User: What chemical problem does this site pose for a binder?

Model: The target, a hemerythrin-like domain-containing protein from Azospirillum thermophilum, presents a mostly helical surface where nonpolar side chains lie beside polar groups and charges of both signs. A binder has to cover the greasy parts while giving the polar groups it buries a substitute for water. The structures and binding outcomes discussed here are all predictions, with no affinity measurements behind them.

User: Here is the target: MDDKCGVSELDGEHRELLTLHNDLVHALLGRASLDLERAFLDTVHHSAALHFRTEGRLIRRTAYARAGEHLADHRRFLAGVLRLRAQATDGPSLCDAALMLRCWLVEHFQEDRDLLDWLRRQARDCL

And here is the starting minibinder, which carries every mutation: SKEEIRREIKNVLGQLAIAFLLYRMSEKNLPRNIRDLSENADDEDLAEEIKEAIESTLENMEDIKEIIKELIEELIELLRELA

Modelled complex:
Amino acid sequence: MDDKCGVSELDGEHRELLTLHNDLVHALLGRASLDLERAFLDTVHHSAALHFRTEGRLIRRTAYARAGEHLADHRRFLAGVLRLRAQATDGPSLCDAALMLRCWLVEHFQEDRDLLDWLRRQARDCL
Amino acid sequence: SKEEIRREIKNVLGQLAIAFLLYRMSEKNLPRNIRDLSENADDEDLAEEIKEAIESTLENMEDIKEIIKELIEELIELLRELA
Repeated sequence: MDDKCGVSELDGEHRELLTLHNDLVHALLGRASLDLERAFLDTVHHSAALHFRTEGRLIRRTAYARAGEHLADHRRFLAGVLRLRAQATDGPSLCDAALMLRCWLVEHFQEDRDLLDWLRRQARDCL
Repeated sequence: SKEEIRREIKNVLGQLAIAFLLYRMSEKNLPRNIRDLSENADDEDLAEEIKEAIESTLENMEDIKEIIKELIEELIELLRELA
């Protein structure tokens, strides 16, 4: 009942993605093995895809006006992660990938502000 | 040198911490995917996509377990060299 339009669920998923980002930075400072860096990118992909499935469900359920733009951003992020994963051949290349991923996460959370505001308005209307 | 060995030990411990976190994140992803599968069982294409996500997550968890085993073996060897 407290999470009528999924705002709390999305907030929780954003915090989890930020934690993963911070841990990636620490891994690169520690010179993580190639296998560990590949496992990290696979974890990012699985976690982001799950998060985007949740957002997509809520976007469709509430008829979010900017759905097309937002879903296109999701596709660009996941494709970017897959490109980084395919290019992971040694530790230095994964450092560059991690910097690009950090920049994208910051931008995505800024774009999600509008979606979260929309979902909060939908929750108030349901009351 | 012993200083180099100590630095390598710190690096291995850092990698272990990350590997454990990745495993825990993947474990948390599983019940969410299982919930989504049960909620979308009637949509055959989406249900198949979710099943593939579950299988891929489980495979990654097995890979992480192997990474942890290898890091622990490396740590033990480094501790022997320090002694």

The first step combines Arg32His, Arg35Val and Ile64Pro. What happens?

Model: Predicted binding is far weaker, with no reliable placement of the binder. On its first helix, Arg32 and Arg35 originally form salt bridges with the target's Glu16 and Glu9, and neither replacement offers the same reach or charge. Proline may also disrupt the second helix. The starting design stays.

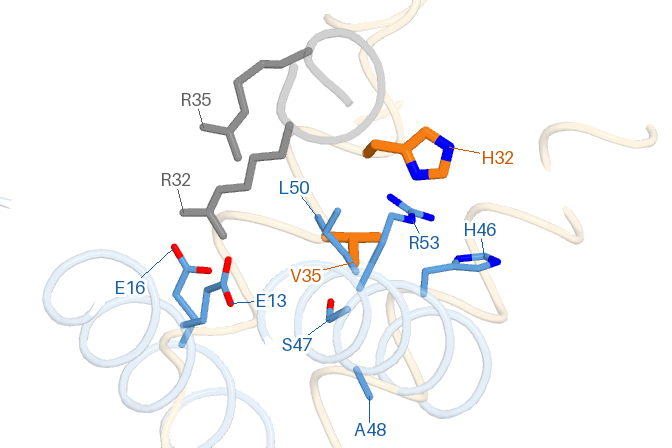
Arg32His and Arg35Val are overlaid on the earlier pose near target Glu13, Glu16 and Leu50, with old side chains gray, new ones orange and target residues blue. In every panel, a dashed line is a polar contact in that particular model; the text follows the consensus of the predictions, so the two can differ.

User: What about Gln15Ile, Arg32Tyr and Asn60Glu?

Model: This variant ranks far lower and has no trustworthy pose, so it is dropped. Isoleucine cannot reproduce Gln15's hydrogen bond to the backbone of target Ser33, and tyrosine lacks Arg32's charge. Glutamate cannot donate a hydrogen bond as Asn60 can to the backbone of target Ala39. Any of these could matter.

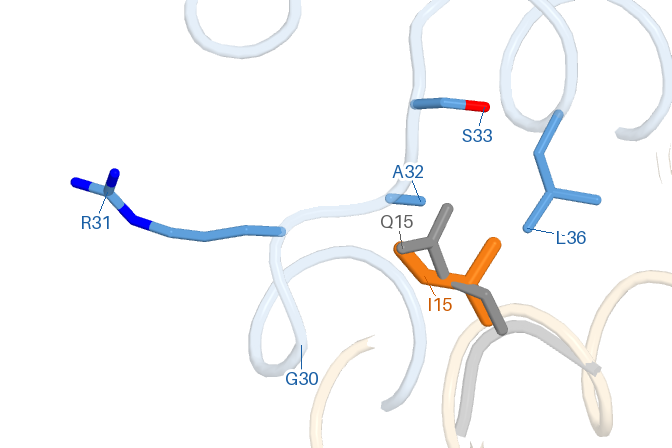
Gln15Ile is overlaid on the earlier pose beside target Ala32, Ser33 and Leu36.

User: And Leu21Ile with Met25Gln?

Model: The pair is predicted to improve binding and becomes the best design so far. Ile21 keeps leucine's contact with target Asp23 and adds Leu24. Gln25 still lies against target Leu20, as methionine does, but also reaches Thr43 and hydrogen-bonds to Glu16. An amide plausibly suits this border between nonpolar and charged surface, though the mutations share the credit.

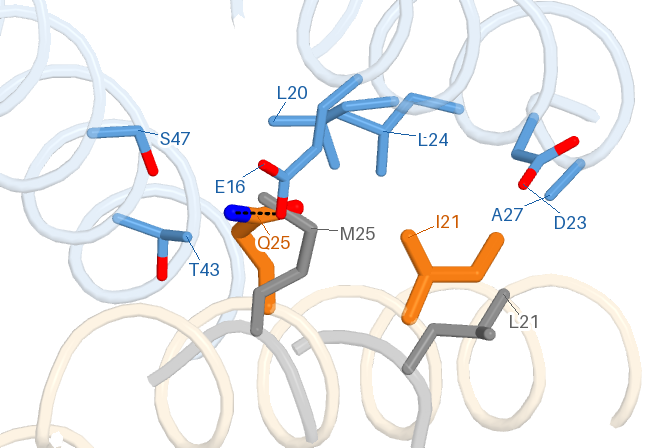
Met25Gln and Leu21Ile appear with target Glu16, Leu20, Asp23, Leu24 and Thr43.

User: How do Gln15Leu and Arg32Leu fare on that background?

Model: They are inferior by the score and are not kept. Leu15 still touches target Ala32 and Leu36, and Leu32 still touches target Leu50, but the hydrogen bond to Ser33 and the salt bridge to Glu16 disappear. Nonpolar contact alone seems a poor substitute for side chains that also have polar partners.

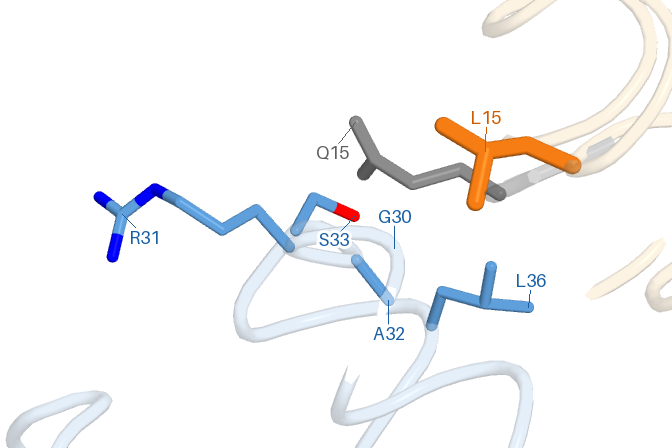
Gln15Leu is shown beside target Ala32, Ser33 and Leu36.

User: Next come Gly14Phe, Leu22Ala and Glu73Lys.

Model: Predicted binding is stronger, making this the best design so far. Where glycine hardly reaches the target, Phe14 rests on its Gly30. Shrinking Leu22 gives up target Leu24, Ala39 and Thr43 but keeps Phe40, which the binder's Ile18 and Ile21 now also touch, while losing Leu28 and Leu24 respectively. The binder's Ala19 meets target Leu36, so the smaller residue may let the helix settle closer. Lys73 has no lasting contact, and no mutation is isolated as the cause.

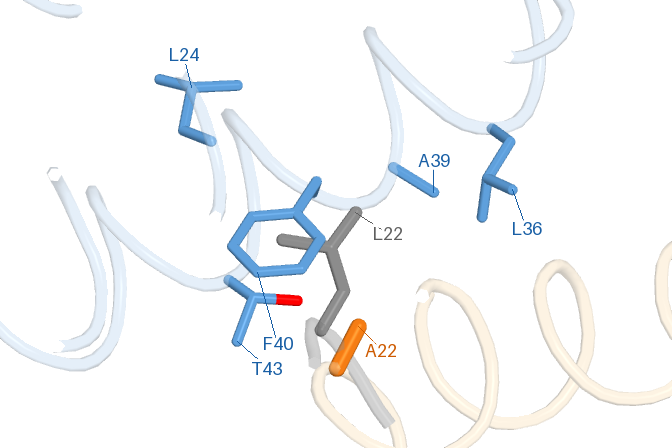
Leu22Ala is shown among target Leu24, Leu36, Ala39, Phe40 and Thr43.

User: What do Ser26Asn and Glu59Lys do?

Model: The ranking is essentially unchanged, so neither is adopted. Asn26 hydrogen-bonds to target Thr43, which serine only grazes, while the binder's Gln15 loses contact with target Leu36. Position 59 stays clear of the target. A new hydrogen bond need not be a net gain, since both partners could otherwise bond to water.

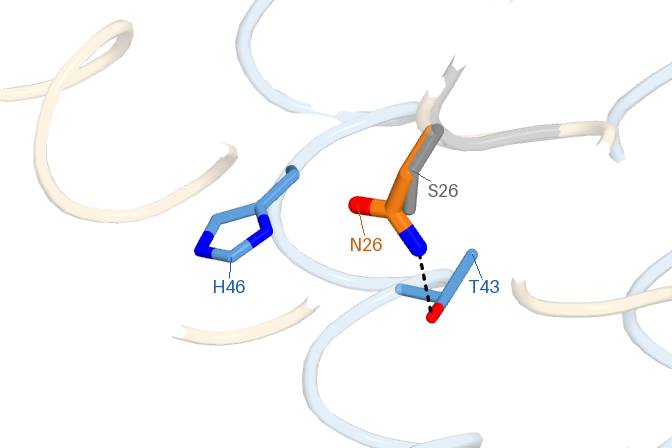
Ser26Asn is shown with target Thr43 and His46.

User: Suppose the step is Ala19Lys with Asn29Asp.

Model: That is predicted to impair binding severely, leaving no dependable pose, and it is discarded. Lysine puts a long, charged chain where alanine fits against target Leu36. Asn29 hydrogen-bonds to target Ser47 and lies against Leu50, where aspartate would bring a charge that is probably costly to bury.

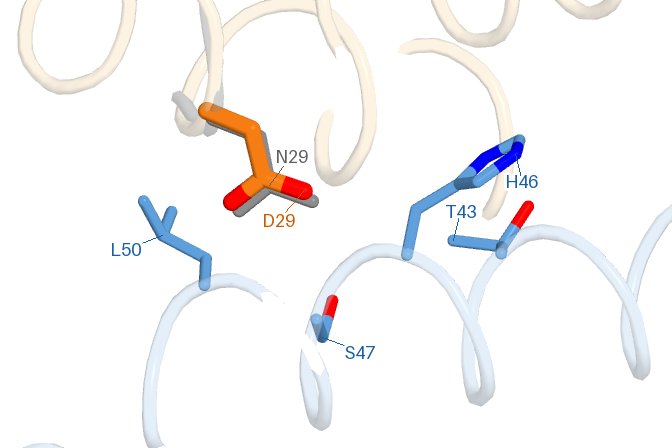
Asn29Asp is overlaid on the earlier pose near target Ser47 and Leu50.

User: How about Phe14Asn and Ile67Tyr?

Model: The design ranks lower, and both are left behind. Asn14 loses the ring's contact with target Gly30. On the second helix, Tyr67 touches the same target Asp35 and Leu36 as isoleucine, so its bulk finds no new partner. The lost cover over Gly30 is a plausible cause, although tyrosine may contribute.

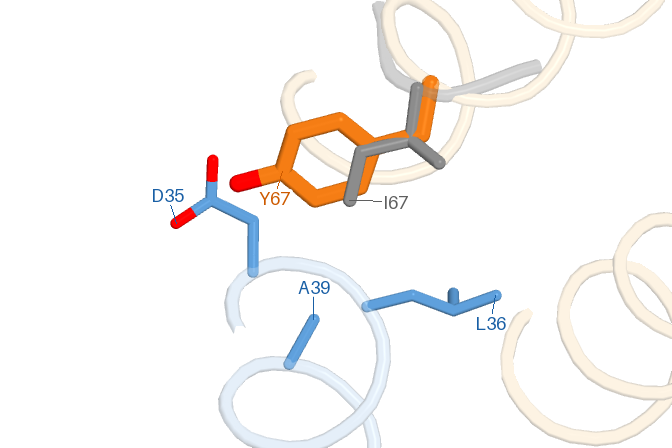
Ile67Tyr is shown against target Asp35, Leu36 and Ala39.

User: And Ser26Thr, Lys28Glu and Asn29Asp together?

Model: By the score they are far inferior, with no credible complex, so none is kept. Threonine is a modest change near target Thr43, but Glu28 replaces lysine's salt bridge to target Glu16 with a like charge. Asp29 again accompanies a lost pose, which casts suspicion on it without isolating it.

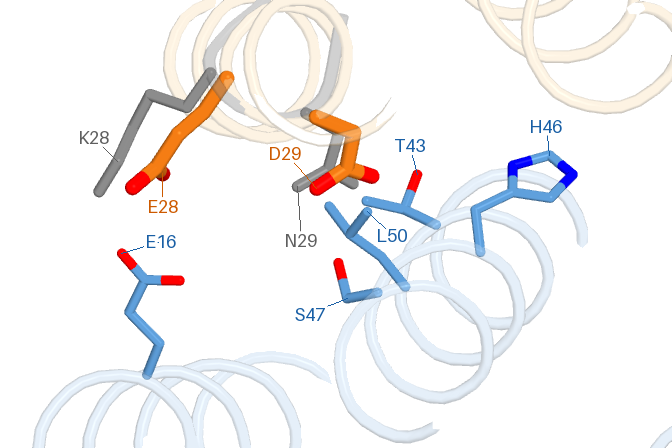
Lys28Glu and Asn29Asp are overlaid on the earlier pose near target Glu16, Ser47 and Leu50.

User: What comes of Phe14Trp, Ala53Val and Asn60Asp?

Model: Predicted binding is weaker, and the best design so far stands. Trp14 extends beyond target Gly30 to Ala27 and Ala32, while Val53, like alanine, only brushes target Arg53. Asp60 hydrogen-bonds to target His46, but loses asparagine's bonds to Ala39 and Thr43 and sits near the negative Asp42. That repulsion may outweigh anything the larger ring offers.

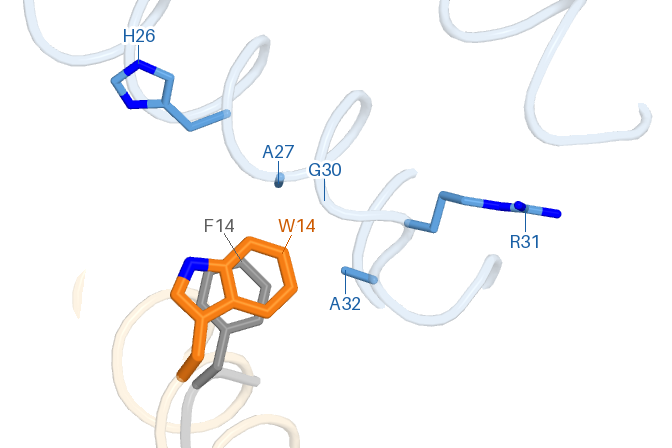
Phe14Trp is shown with target Ala27, Gly30 and Ala32.

User: Now take Phe14Leu, Gln25Leu and Lys28Glu.

Model: These rank far lower and are rejected. Leu14 only skims target Gly30, and Leu25 keeps target Leu20 but loses Thr43. Glu28 faces target Glu16, turning attraction into repulsion. Both variants containing this reversal do very badly, which suggests a charge mismatch, though other mutations accompany it each time.

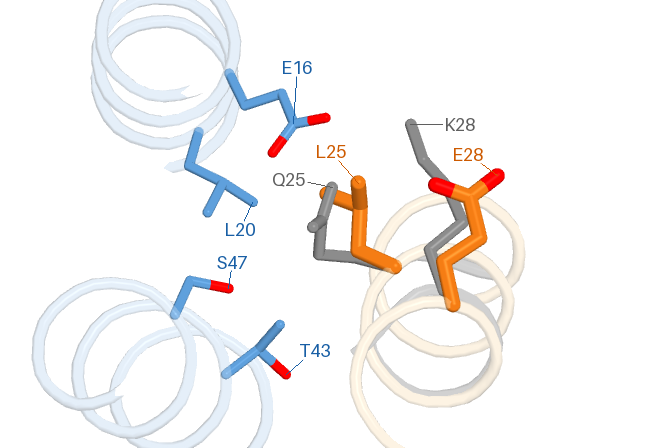
Gln25Leu and Lys28Glu appear with target Glu16, Leu20 and Thr43.

User: What is the effect of Asn60Leu with Glu77Arg?

Model: Predicted binding is about the same, so the pair is not carried forward. Leu60 trades asparagine's hydrogen bonds for packing across target Ala39, Asp42, Thr43 and His46, and position 77 stays out of contact. Elsewhere, the binder's Asn11 gains a hydrogen bond to the backbone of target Gly30, while its Ser56 stops packing against target His46. The gains and losses may cancel.

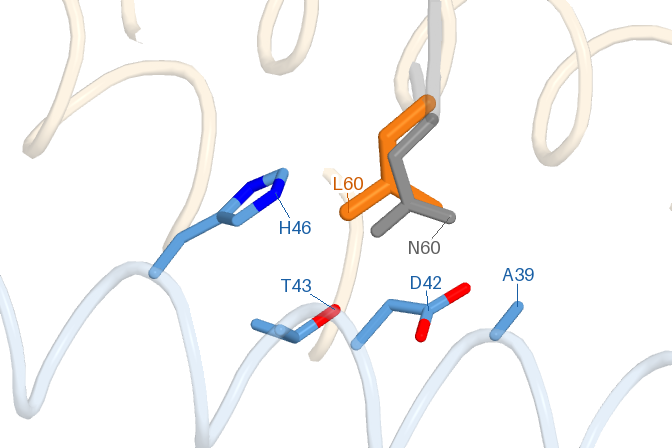
Asn60Leu is shown among target Ala39, Asp42, Thr43 and His46.

User: And if Asn60Leu is paired with Asp63Ile?

Model: It ranks level with the best design so far, which stays. Leu60 covers the same target patch, and position 63 has no persistent partner before or after. This repeat suggests that hydrogen bonds at position 60 are replaceable when a neutral side chain fits well.

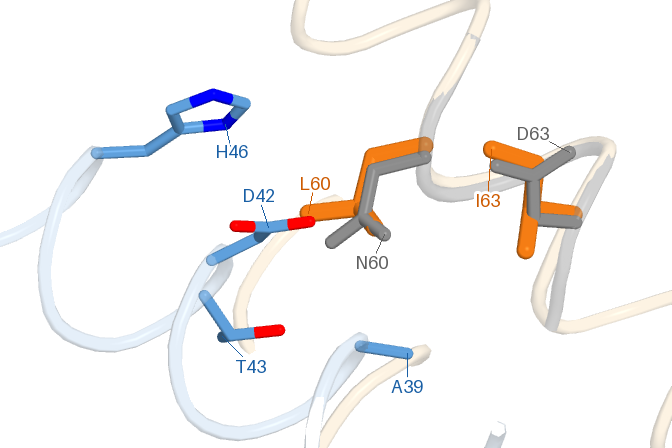
Asn60Leu and Asp63Ile appear near target Ala39, Asp42, Thr43 and His46.

User: How does Ala19Ile with Asn60His compare?

Model: The combination is predicted to impair binding and is set aside. His60 preserves hydrogen bonds to target Ala39 and Thr43. Ile19 touches target Leu36 as alanine does, but the binder's Ile18 loses target Ala27 and Leu36, and its Ser56 no longer packs against target His46. Extra bulk at either mutated position may push neighbours away.

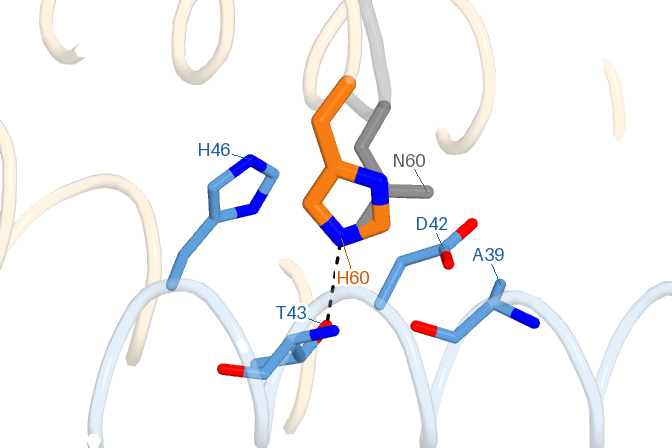
Asn60His is shown with target Ala39, Asp42, Thr43 and His46.

User: What about Ile50Gln and Ser56Thr?

Model: This variant is inferior by the score, so the earlier residues remain. Gln50 lies against target Arg53 as isoleucine does, though the binder's Asp36 loses its packing there. Thr56 gives up serine's hydrogen bond to target His46 and scarcely touches the ring. Its added methyl may misalign the hydroxyl, but the effects cannot be separated.

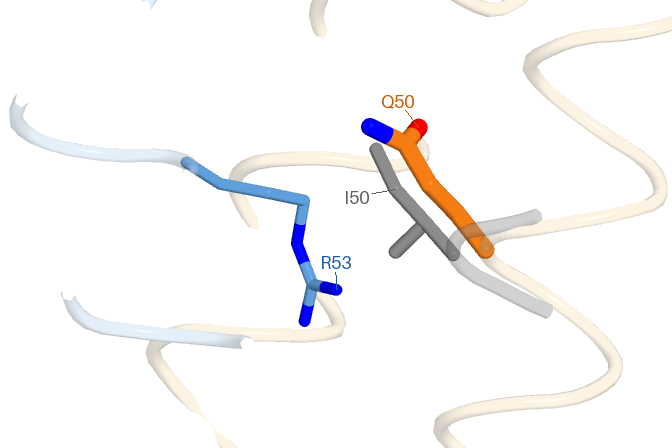
Ile50Gln is shown beside target Arg53.

User: And Phe20Gly with Asp63Ile?

Model: The ranking hardly moves, and neither is retained. Position 20 has no stable target contact with either residue, and Ile63 only just reaches target Ala39. Both seem peripheral to the interface, although glycine generally makes a helix less stable.

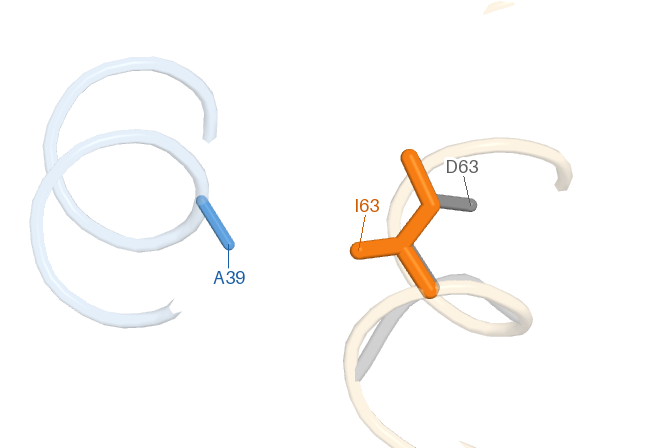
Asp63Ile is shown near target Ala39.

User: Which design is best overall?

Model: It is the one carrying Gly14Phe, Leu21Ile, Leu22Ala, Met25Gln and Glu73Lys. Its predicted binding is far stronger than the starting design's, and its interface is modelled with confidence.

Its sequence is: SKEEIRREIKNVLFQLAIAFIAYRQSEKNLPRNIRDLSENADDEDLAEEIKEAIESTLENMEDIKEIIKELIKELIELLRELA

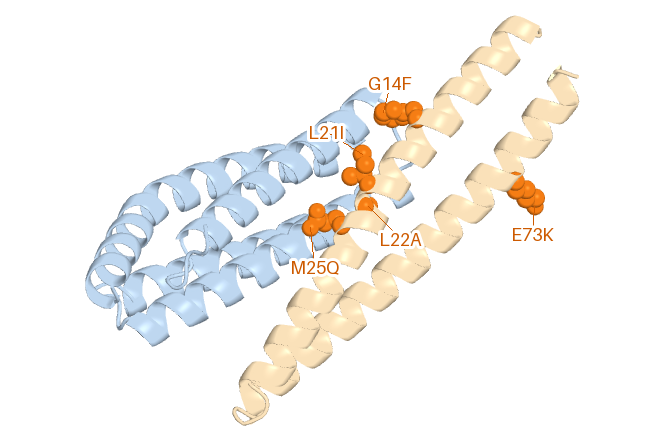
The whole final complex shows the target in pale blue and the binder in pale orange, with side chains that differ from the start as orange spheres.

User: So what does this target want from a binder?

Model: The predictions favor a close nonpolar fit alongside matched polar groups, though the evidence comes from combined mutations. On the first helix, that means an aromatic ring at 14 over target Gly30, isoleucines at 18 and 21 against target Phe40, and small residues at 19 and 22. Neutral amides suit positions 15, 25 and 29, beside target Ser33, Thr43 and Ser47 respectively. Positive Lys28, Arg32 and Arg35 answer the target's Glu16 and Glu9, while the binder's Asp36 pairs with target Arg53 and Arg57.

On the second helix, they favor serine at 56 for target His46, asparagine or leucine at 60, and isoleucines at 50 and 67 against target Arg53 and Leu36. They argue against acids at 28, 29 and 60, bulk at 19, and trading the polar contacts at 15 and 32 for purely nonpolar ones.